# Editing an antibody Fv against a Bellilinea DUF6922 protein

The target is a DUF6922 domain-containing protein from Bellilinea.

Target sequence: MTNSDRTGLPEFLRSLFWDVDFNRLNWDAHREYIAGRILESGNWNAIRWLRTTWGDDALRAYLLSRKGRGLSPPQLRYWQVVLNLPSDEVDVWIARLKTGIWEKRISG

Starting Fv, each chain numbered sequentially: VH: DVQLQESGPGLVKPSQSLSLTCTVTGYESPPNFTANWIRQFPGNKLEWMGYIIVETMDNYNPSLKSRISITRDTSKNQFFLQLNSVTTEDTATYYCAIGYKKNLYWGQGTLVTVSA VL: DIVLTQSPTIMSVSPGEKVTLTCSASSSVSKKRMYWYQQKPGSSPKVWIYSASNLASGVPARFSGSGSGTSYSLTISSMEAEDAASYFCLQYSDGMGTFGGGTKLELK

Computed backbone of the complex, before any changes:
Amino acid sequence: MTNSDRTGLPEFLRSLFWDVDFNRLNWDAHREYIAGRILESGNWNAIRWLRTTWGDDALRAYLLSRKGRGLSPPQLRYWQVVLNLPSDEVDVWIARLKTGIWEKRISG
Amino acid sequence: DVQLQESGPGLVKPSQSLSLTCTVTGYESPPNFTANWIRQFPGNKLEWMGYIIVETMDNYNPSLKSRISITRDTSKNQFFLQLNSVTTEDTATYYCAIGYKKNLYWGQGTLVTVSA
Amino acid sequence: DIVLTQSPTIMSVSPGEKVTLTCSASSSVSKKRMYWYQQKPGSSPKVWIYSASNLASGVPARFSGSGSGTSYSLTISSMEAEDAASYFCLQYSDGMGTFGGGTKLELK
Repeated sequence: MTNSDRTGLPEFLRSLFWDVDFNRLNWDAHREYIAGRILESGNWNAIRWLRTTWGDDALRAYLLSRKGRGLSPPQLRYWQVVLNLPSDEVDVWIARLKTGIWEKRISG
Repeated sequence: DVQLQESGPGLVKPSQSLSLTCTVTGYESPPNFTANWIRQFPGNKLEWMGYIIVETMDNYNPSLKSRISITRDTSKNQFFLQLNSVTTEDTATYYCAIGYKKNLYWGQGTLVTVSA
Repeated sequence: DIVLTQSPTIMSVSPGEKVTLTCSASSSVSKKRMYWYQQKPGSSPKVWIYSASNLASGVPARFSGSGSGTSYSLTISSMEAEDAASYFCLQYSDGMGTFGGGTKLELK
């Protein structure tokens, strides 16, 4: 990956960001949108790029600050292991999803 | 479930501004999605109007660019359409929609009639 | 600046017949960014096919999509009463969306 990956997005992410002007996306300006989309729908290459670009500490903080919103229970369990997220917090996030507050329509 | 609901005046006079609100409900803060406005004219023709994701990233249909503004208030899970200098040709059903994962997810639509 | 053309405006089809709806683009479009929407009276449009050939959740298997470049189609292998609706193609790339004019599919 080139230095443009730190200020611009690599071309392989274009199909993931189908609903915006991709050439105008900027990691520094739009990182929460970019990270959220990658975490929810990214393939392995996108996930690897995000972890390299932002770092696991920032990803951990991001998921904690959003209380796991936008992710499915299997995804939350994956990141719980990878980022060492507190199991009691992840359990609460997953329980909230199971009470039907959120996402059946969006995630379908 | 996440729901999108359009609200605003159903009748607007020519030369005035059309202002609509889309309220996203069903969770405390929105996921990172594009916020879109789409309208459907009498006769069923659909027109994409524009989108916003965050305060510095928006894009508009070139035919509307001189008179359209889309804004977003994440603290209230809302986004807004303003269309200036309307004419009777702007009479349409207006839909808000969010771009998420692979699809657009649409509200129920609100009819706006532009009439003297 | 892409124009999507759908003709005819109305198509009447008997139950059990094969239906092919077409969408022509004024210039080449990526099939990853081609969508079909179904709309019934009084309802908002619903995504029916995404990325030219992938059925949205809940869409019956009798539907299929195909095409590339400037020519795309939606096919129903055997028309059923519930398939009567208006169908719109959409190209949505780099934050710019263009809809076709639609075809109203009626049951004879």

Every structure and binding outcome here is a computed prediction, not a measurement.

## Light-chain Asp94→Lys

Light-chain Asp94, in CDR-L3, forms a salt bridge with target Arg14. With Asp94→Lys, the binder is predicted to grip the target worse. Lysine only grazes target Val20 and Asp21, and heavy-chain hydrogen bonds to target Asp19 and Arg37 disappear. These losses, with the salt bridge, probably explain the decline.

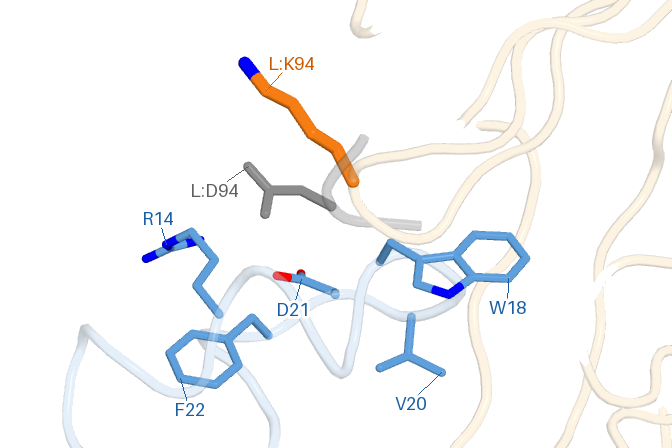
Light-chain Asp94→Lys, old side chain gray and new orange, with target residues including Arg14 and Asp21 in blue. The close-ups each come from a single predicted structure, whose polar contacts are dashed; the description keeps to bonds found in a majority of the models.

## Heavy-chain Glu28→Arg, Tyr51→Ser, Tyr100→Ser; light-chain Arg33→Thr

Heavy-chain Glu28 pairs with target Arg69, Tyr51 with target Val20 and Asp21, and Tyr100 with target Glu40. Light-chain Arg33 bonds to the target backbone at Arg14 and Trp18. The likely effect of these edits is weaker predicted binding. The pose shifts and the smaller heavy-chain Ser51 and light-chain Thr33 lose contact, though no single edit can be blamed.

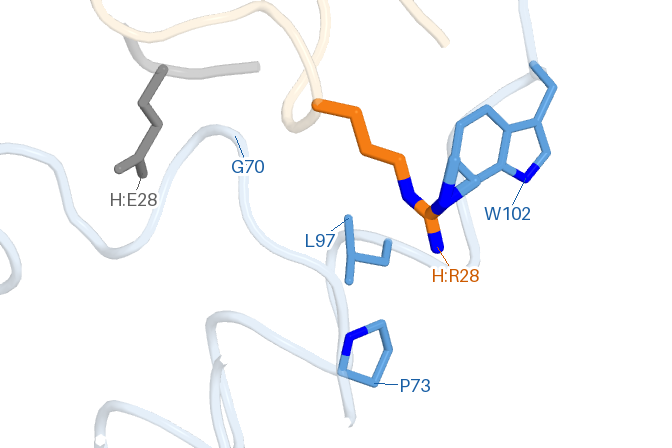
Heavy-chain Glu28→Arg near target Leu97, with the old binder laid onto the new pose.

## Heavy-chain Tyr105→Asp

Heavy-chain Tyr105, in CDR-H3, has no stable target contact. The Tyr105→Asp variant shows reduced predicted binding. It gains a salt bridge to target Arg105, but lost hydrogen bonds to target Asp19 and Arg37 seem to outweigh it.

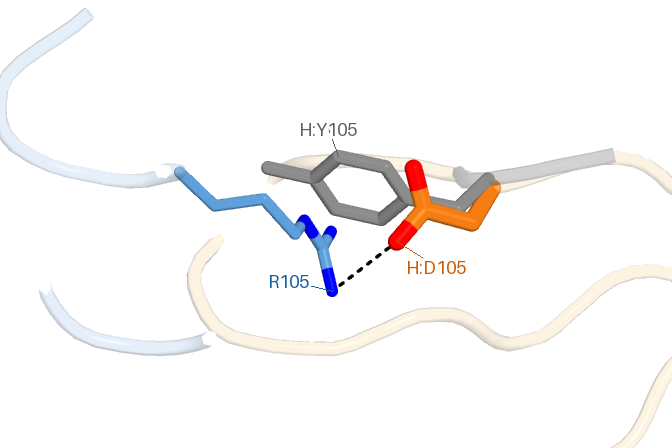
Heavy-chain Tyr105→Asp beside target Arg105, with the old binder laid onto the new pose.

## Heavy-chain Glu28→Tyr, Phe33→Trp, Gly99→His; light-chain Tyr35→Ile

Heavy-chain Glu28 pairs with target Arg69, Phe33 brushes target Tyr33, and the Gly99 backbone bonds to target Arg37. Light-chain Tyr35 rests against target Trp18. Here is the call: predicted binding is down. Histidine reaches target Trp18 and Asp19, apparently too little to repay the lost salt bridge, backbone bond and tyrosine packing.

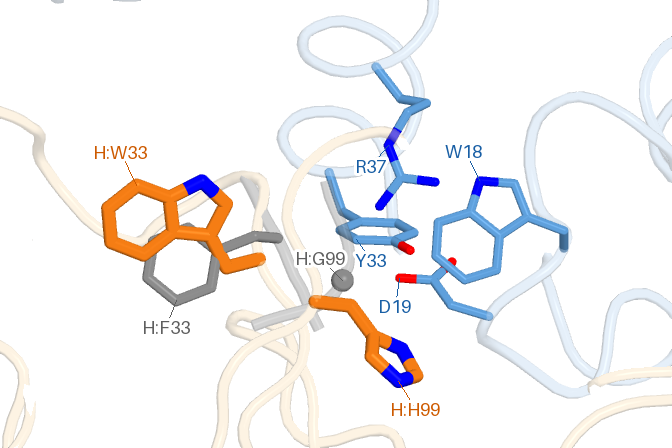
Heavy-chain Gly99→His and Phe33→Trp among target Trp18, Asp19, Tyr33 and Arg37.

## Heavy-chain Glu55→Asp

Heavy-chain Glu55, in CDR-H2, makes no lasting target contact. After Glu55→Asp, the predicted affinity is higher, and this variant replaces the starting design as the current lead. The shorter acid has no stable partner here either, so contacts do not explain the gain.

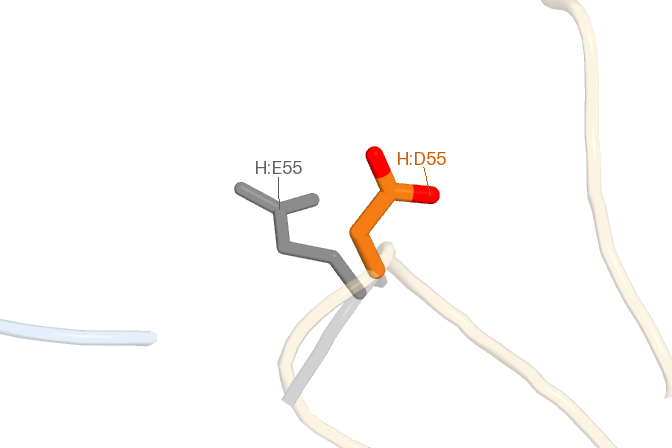
Heavy-chain Glu55→Asp, with no target residue close enough to draw.

## Light-chain Tyr35→Arg

In the current lead, light-chain Tyr35 of CDR-L1 only skims target Trp18. The modelled interaction is undisturbed by Tyr35→Arg, and tyrosine stays. Arginine skims the same ring, suggesting that this light contact tolerates either residue.

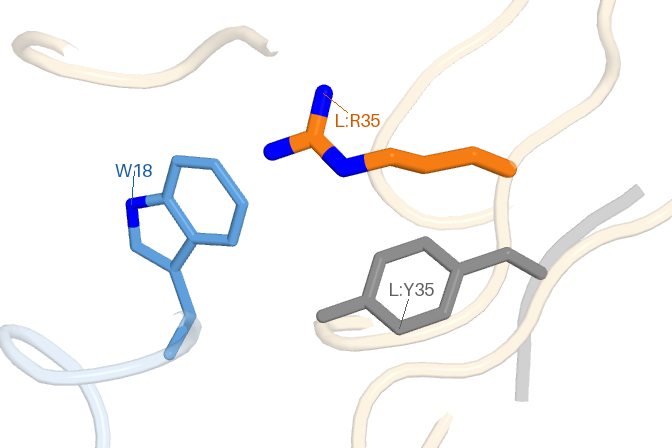
Light-chain Tyr35→Arg beside target Trp18.

## Heavy-chain Asp58→Thr

Heavy-chain Asp58, in CDR-H2, hydrogen-bonds to target Arg24 through its backbone. With Asp58→Thr, the predicted grip is about the same, so aspartate stays. The bond survives, presumably because it needs no particular side chain.

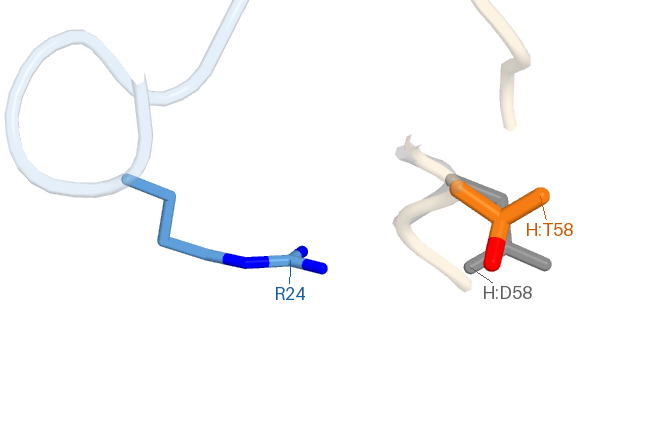
Heavy-chain Asp58→Thr beside target Arg24.

## Heavy-chain Pro30→Phe, Asp58→Glu, Tyr100→Asp, Leu104→Asp

The old residues contact target Gly70, Arg24, Glu40 and Trp18, respectively. The expected effect of these edits is much weaker binding. The pose shifts, heavy-chain Asp100 leaves target Glu40, and heavy-chain Asp104 holds nothing. Acids plausibly suit neither a neighboring glutamate nor a tryptophan face, although the edits are not tested separately.

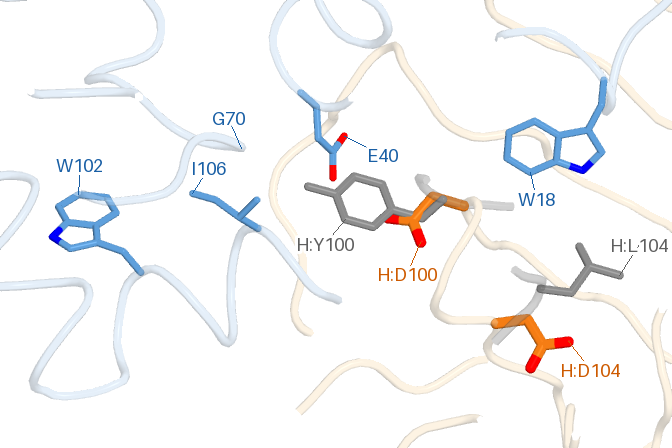
Heavy-chain Tyr100→Asp and Leu104→Asp near target Trp18 and Glu40.

## Heavy-chain Tyr27→Leu, Lys102→His; light-chain Arg33→Pro, Asp94→Lys

Heavy-chain Tyr27 and Lys102 graze target Trp102 and Trp18, respectively. Light-chain Arg33 now sits near the like-charged target Arg14, while light-chain Asp94 brushes target Asp21 and Asn23. This variant shows improved predicted binding and becomes the current lead.

Light-chain Lys94 lies against target Asp21, and heavy-chain Lys101 gains contact with target Glu40. Proline makes no stable contact but may relieve charge repulsion. No edit earns the credit alone, and Asp94→Lys by itself fared worse earlier, so context appears to matter.

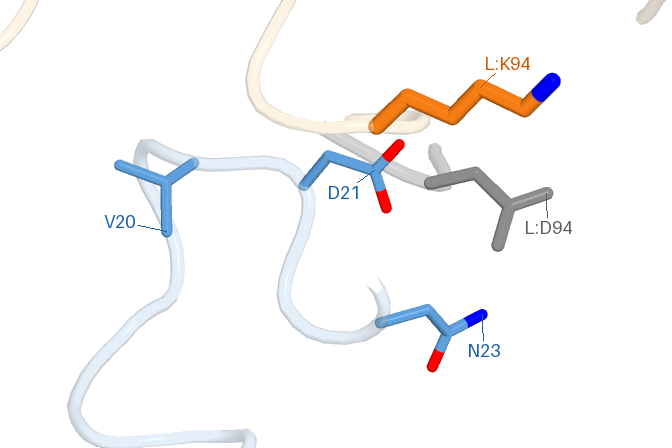
Light-chain Asp94→Lys near target Val20, Asp21 and Asn23.

## Heavy-chain Pro30→Trp, Asn32→Trp, Leu104→Arg; light-chain Lys94→Tyr

Heavy-chain Pro30 skims target Arg66 and Arg69, Asn32 bonds to target Gly36, Arg37 and Glu40, and Leu104 covers target Trp18. Light-chain Lys94 meets target Asp21. The computed call: binding is down. Heavy-chain Trp32 reaches target Arg66, but the pose shifts, sacrificing contacts with target Trp18 and Asp19. Added CDR-H1 bulk and the missing leucine may both contribute.

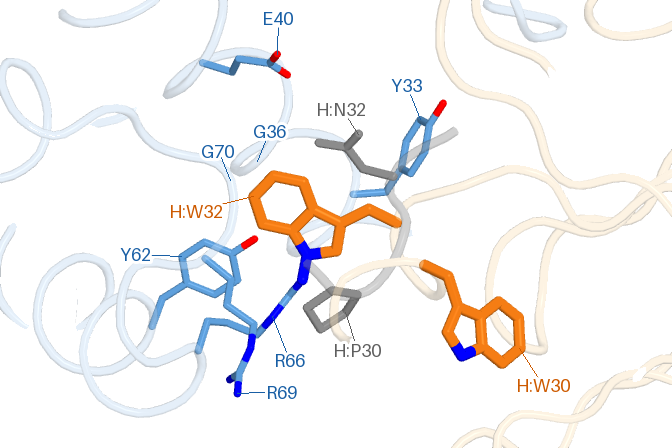
Heavy-chain Asn32→Trp and Pro30→Trp near target Gly36, Glu40 and Arg66.

## Heavy-chain His102→Arg

Heavy-chain His102, in CDR-H3, lightly touches target Leu16, Trp18 and Ser41. After His102→Arg, the predicted affinity is about the same, so histidine stays. Arginine bonds to the backbone of target Ser41 while heavy-chain Tyr100 loses its bond to target Glu40, possibly an even trade.

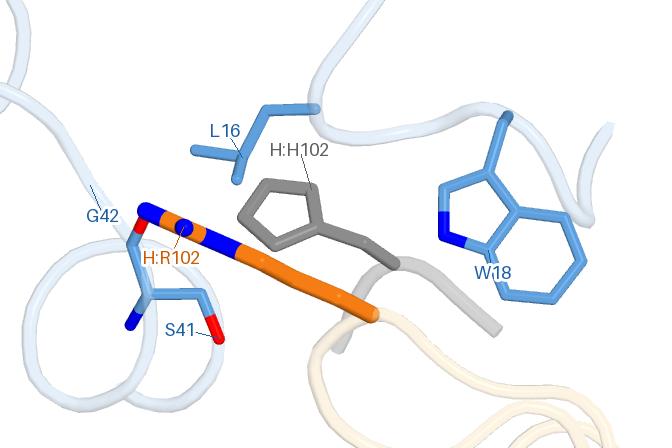
Heavy-chain His102→Arg near target Leu16, Trp18 and Ser41.

## Heavy-chain Asn32→Gly

Heavy-chain Asn32, in CDR-H1, bonds to a target helix at Gly36 and Glu40, and through its own backbone to target Arg37. Due to Asn32→Gly, the modelled interaction is reinforced, and this variant becomes the current lead.

Glycine keeps only the backbone bond, and some packing on target Asp21 and Glu40 goes. However, heavy-chain Pro31 and Val54 now meet target Glu32, with the valine also reaching target Tyr33. A small, flexible residue may let the loops settle against the helix.

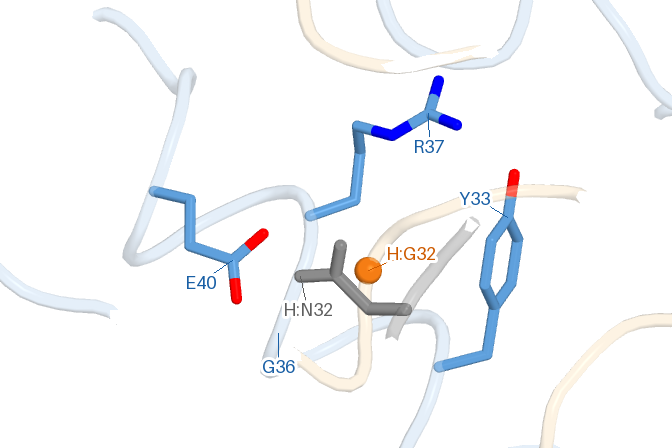
Heavy-chain Asn32→Gly beside target Tyr33, Gly36, Arg37 and Glu40.

## Heavy-chain Asn59→Gln

Heavy-chain Asn59, in CDR-H2, just reaches target Arg24. With Asn59→Gln, the binder is expected to grip about as well, and asparagine stays. The longer amide also brushes target Asp21, probably too lightly to matter.

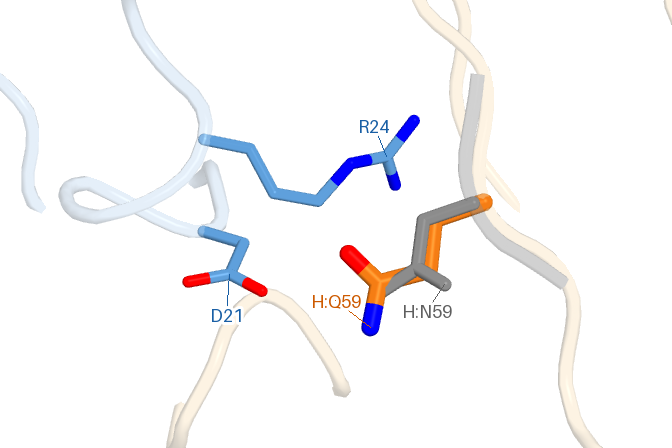
Heavy-chain Asn59→Gln near target Asp21 and Arg24.

## Heavy-chain Ile53→Lys

Heavy-chain Ile53, in CDR-H2, nestles against target His30 and Tyr33. The predicted effect of Ile53→Lys is far weaker binding. No reliable pose emerges, suggesting that this aromatic patch resists a charge in place of a branched hydrophobic group.

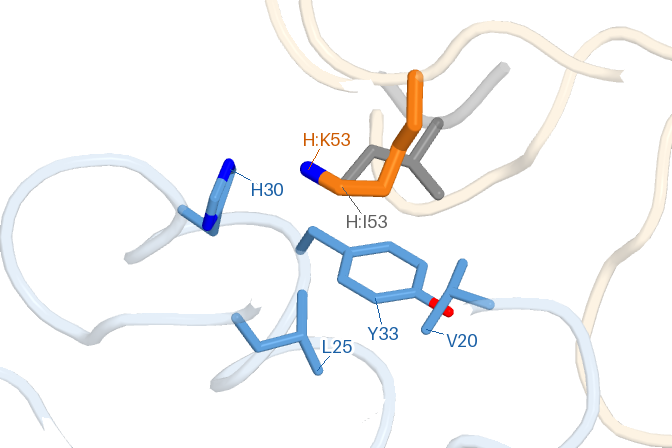
Heavy-chain Ile53→Lys among target Val20, Leu25, His30 and Tyr33.

## Heavy-chain Gly32→Pro, Tyr51→Ala, Gly99→Gln; light-chain Tyr92→Trp

Both heavy-chain glycines make backbone bonds to target Arg37, and Tyr51 holds target Val20 and Asp21. Light-chain Tyr92 lies against target Trp18 and Asp19. The variant shows greatly reduced predicted binding. In the shifted pose, proline meets target Tyr33, alanine loses contact, and both glycine bonds are gone. These losses may act together.

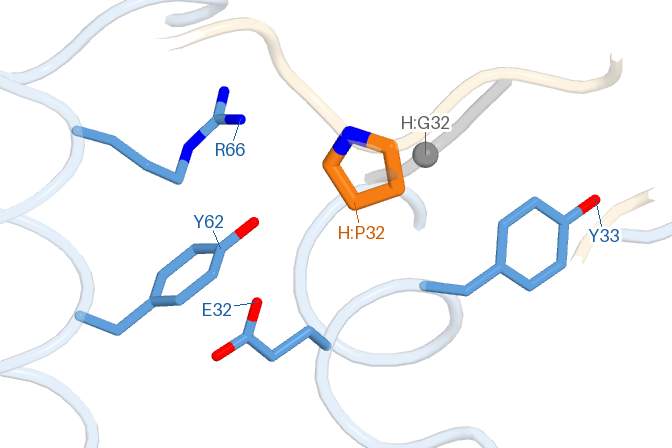
Heavy-chain Gly32→Pro near target Glu32 and Tyr33, with the old binder laid onto the new pose.

## Heavy-chain Thr34→Leu

Heavy-chain Thr34, in CDR-H1, hydrogen-bonds to target Asp19 and fits against target Tyr33. Here is the call for Thr34→Leu: predicted binding is sharply down. The complex cannot be placed reliably, perhaps because leucine adds bulk and lacks the hydroxyl that suits aspartate.

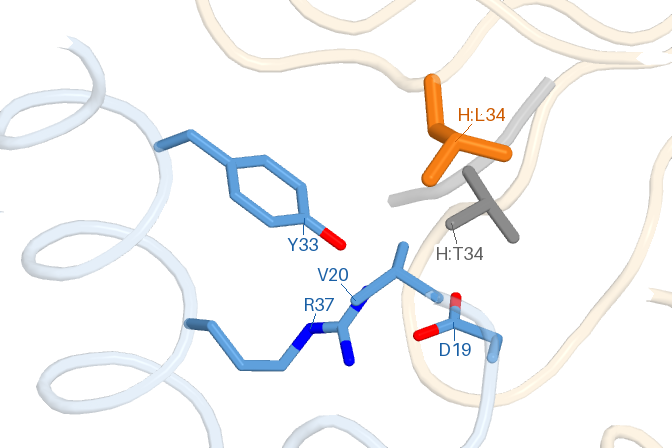
Heavy-chain Thr34→Leu near target Asp19 and Tyr33.

## Heavy-chain Met57→Tyr

Heavy-chain Met57, in CDR-H2, lies across target Arg24, Leu25 and His30. After Met57→Tyr, the computed affinity is lower. Tyrosine keeps those contacts and bonds to the backbone of target Asp21, but heavy-chain Asp55 loses the hold it has on target Glu32 in the current lead. The rigid ring may displace the loop.

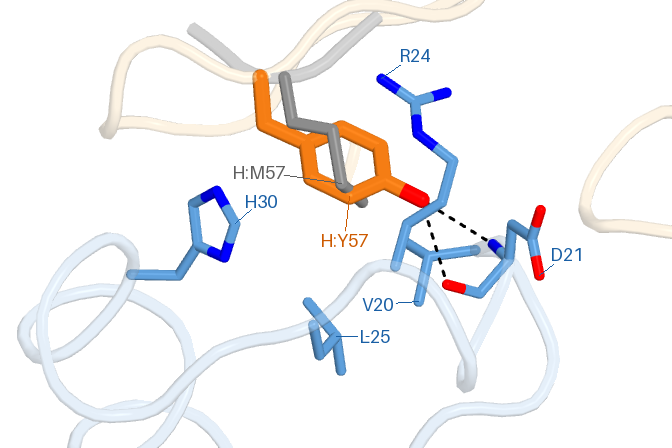
Heavy-chain Met57→Tyr among target Asp21, Arg24, Leu25 and His30.

## Heavy-chain Glu28→Lys, Thr34→Met, Lys101→Arg; light-chain Lys94→Arg

The old heavy-chain residues contact target Arg69, Asp19 and Trp18, respectively, while light-chain Lys94 grazes target Asp21. Due to these edits, the predicted interaction is severely undermined. No dependable pose remains. Losing threonine is a plausible cause, given Thr34→Leu, but is not isolated here.

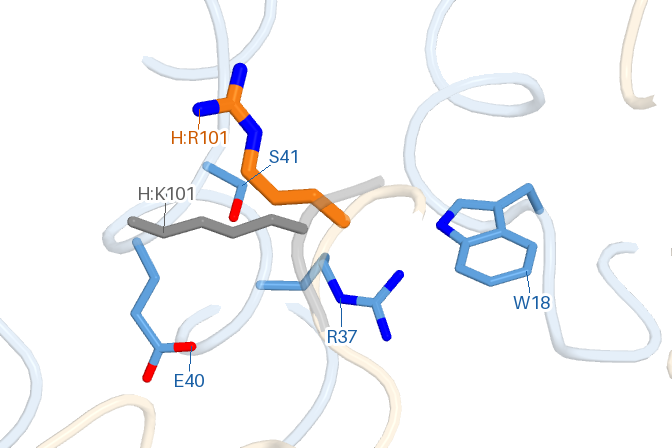
Heavy-chain Lys101→Arg near target Trp18 and Glu40, with the variant laid onto the earlier design's pose.

## The final design and what the target wants

The Asn32→Gly variant is the overall best. It also carries heavy-chain Tyr27→Leu, Glu55→Asp and Lys102→His, and light-chain Arg33→Pro and Asp94→Lys. Its predicted binding is far better than the starting design's, with moderate confidence in the modelled interface.

Final sequence: VH: DVQLQESGPGLVKPSQSLSLTCTVTGLESPPGFTANWIRQFPGNKLEWMGYIIVDTMDNYNPSLKSRISITRDTSKNQFFLQLNSVTTEDTATYYCAIGYKHNLYWGQGTLVTVSA VL: DIVLTQSPTIMSVSPGEKVTLTCSASSSVSKKPMYWYQQKPGSSPKVWIYSASNLASGVPARFSGSGSGTSYSLTISSMEAEDAASYFCLQYSKGMGTFGGGTKLELK

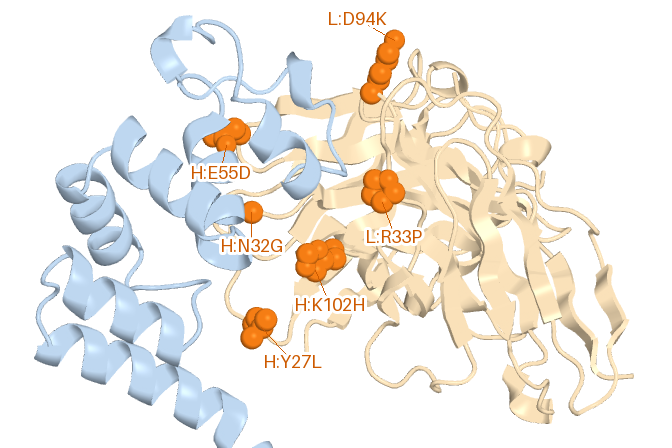
The final complex, target pale blue and binder pale orange, with side chains that differ from the start as orange spheres.

At the target loop from Trp18 to Asp21, the predictions favor hydrophobic packing from heavy-chain Tyr51 and Leu104 and light-chain Tyr92, though these are edited only in groups. Evidence is more direct for heavy-chain Thr34, whose small, hydroxyl-bearing side chain suits target Asp19.

Along the target's helical surface, they favor hydrophobic heavy-chain Ile53, flexible Met57, the short acid Asp55, and Gly32, whose backbone joins that of Gly99 in holding target Arg37. Light-chain position 35 and heavy-chain positions 58, 59 and 102 tolerate the single edits tried.

They disfavor lysine at heavy-chain 53, larger hydrophobic residues at heavy-chain 34, tyrosine at heavy-chain 57, and new contacts gained at the expense of the bonds to target Asp19 and Arg37.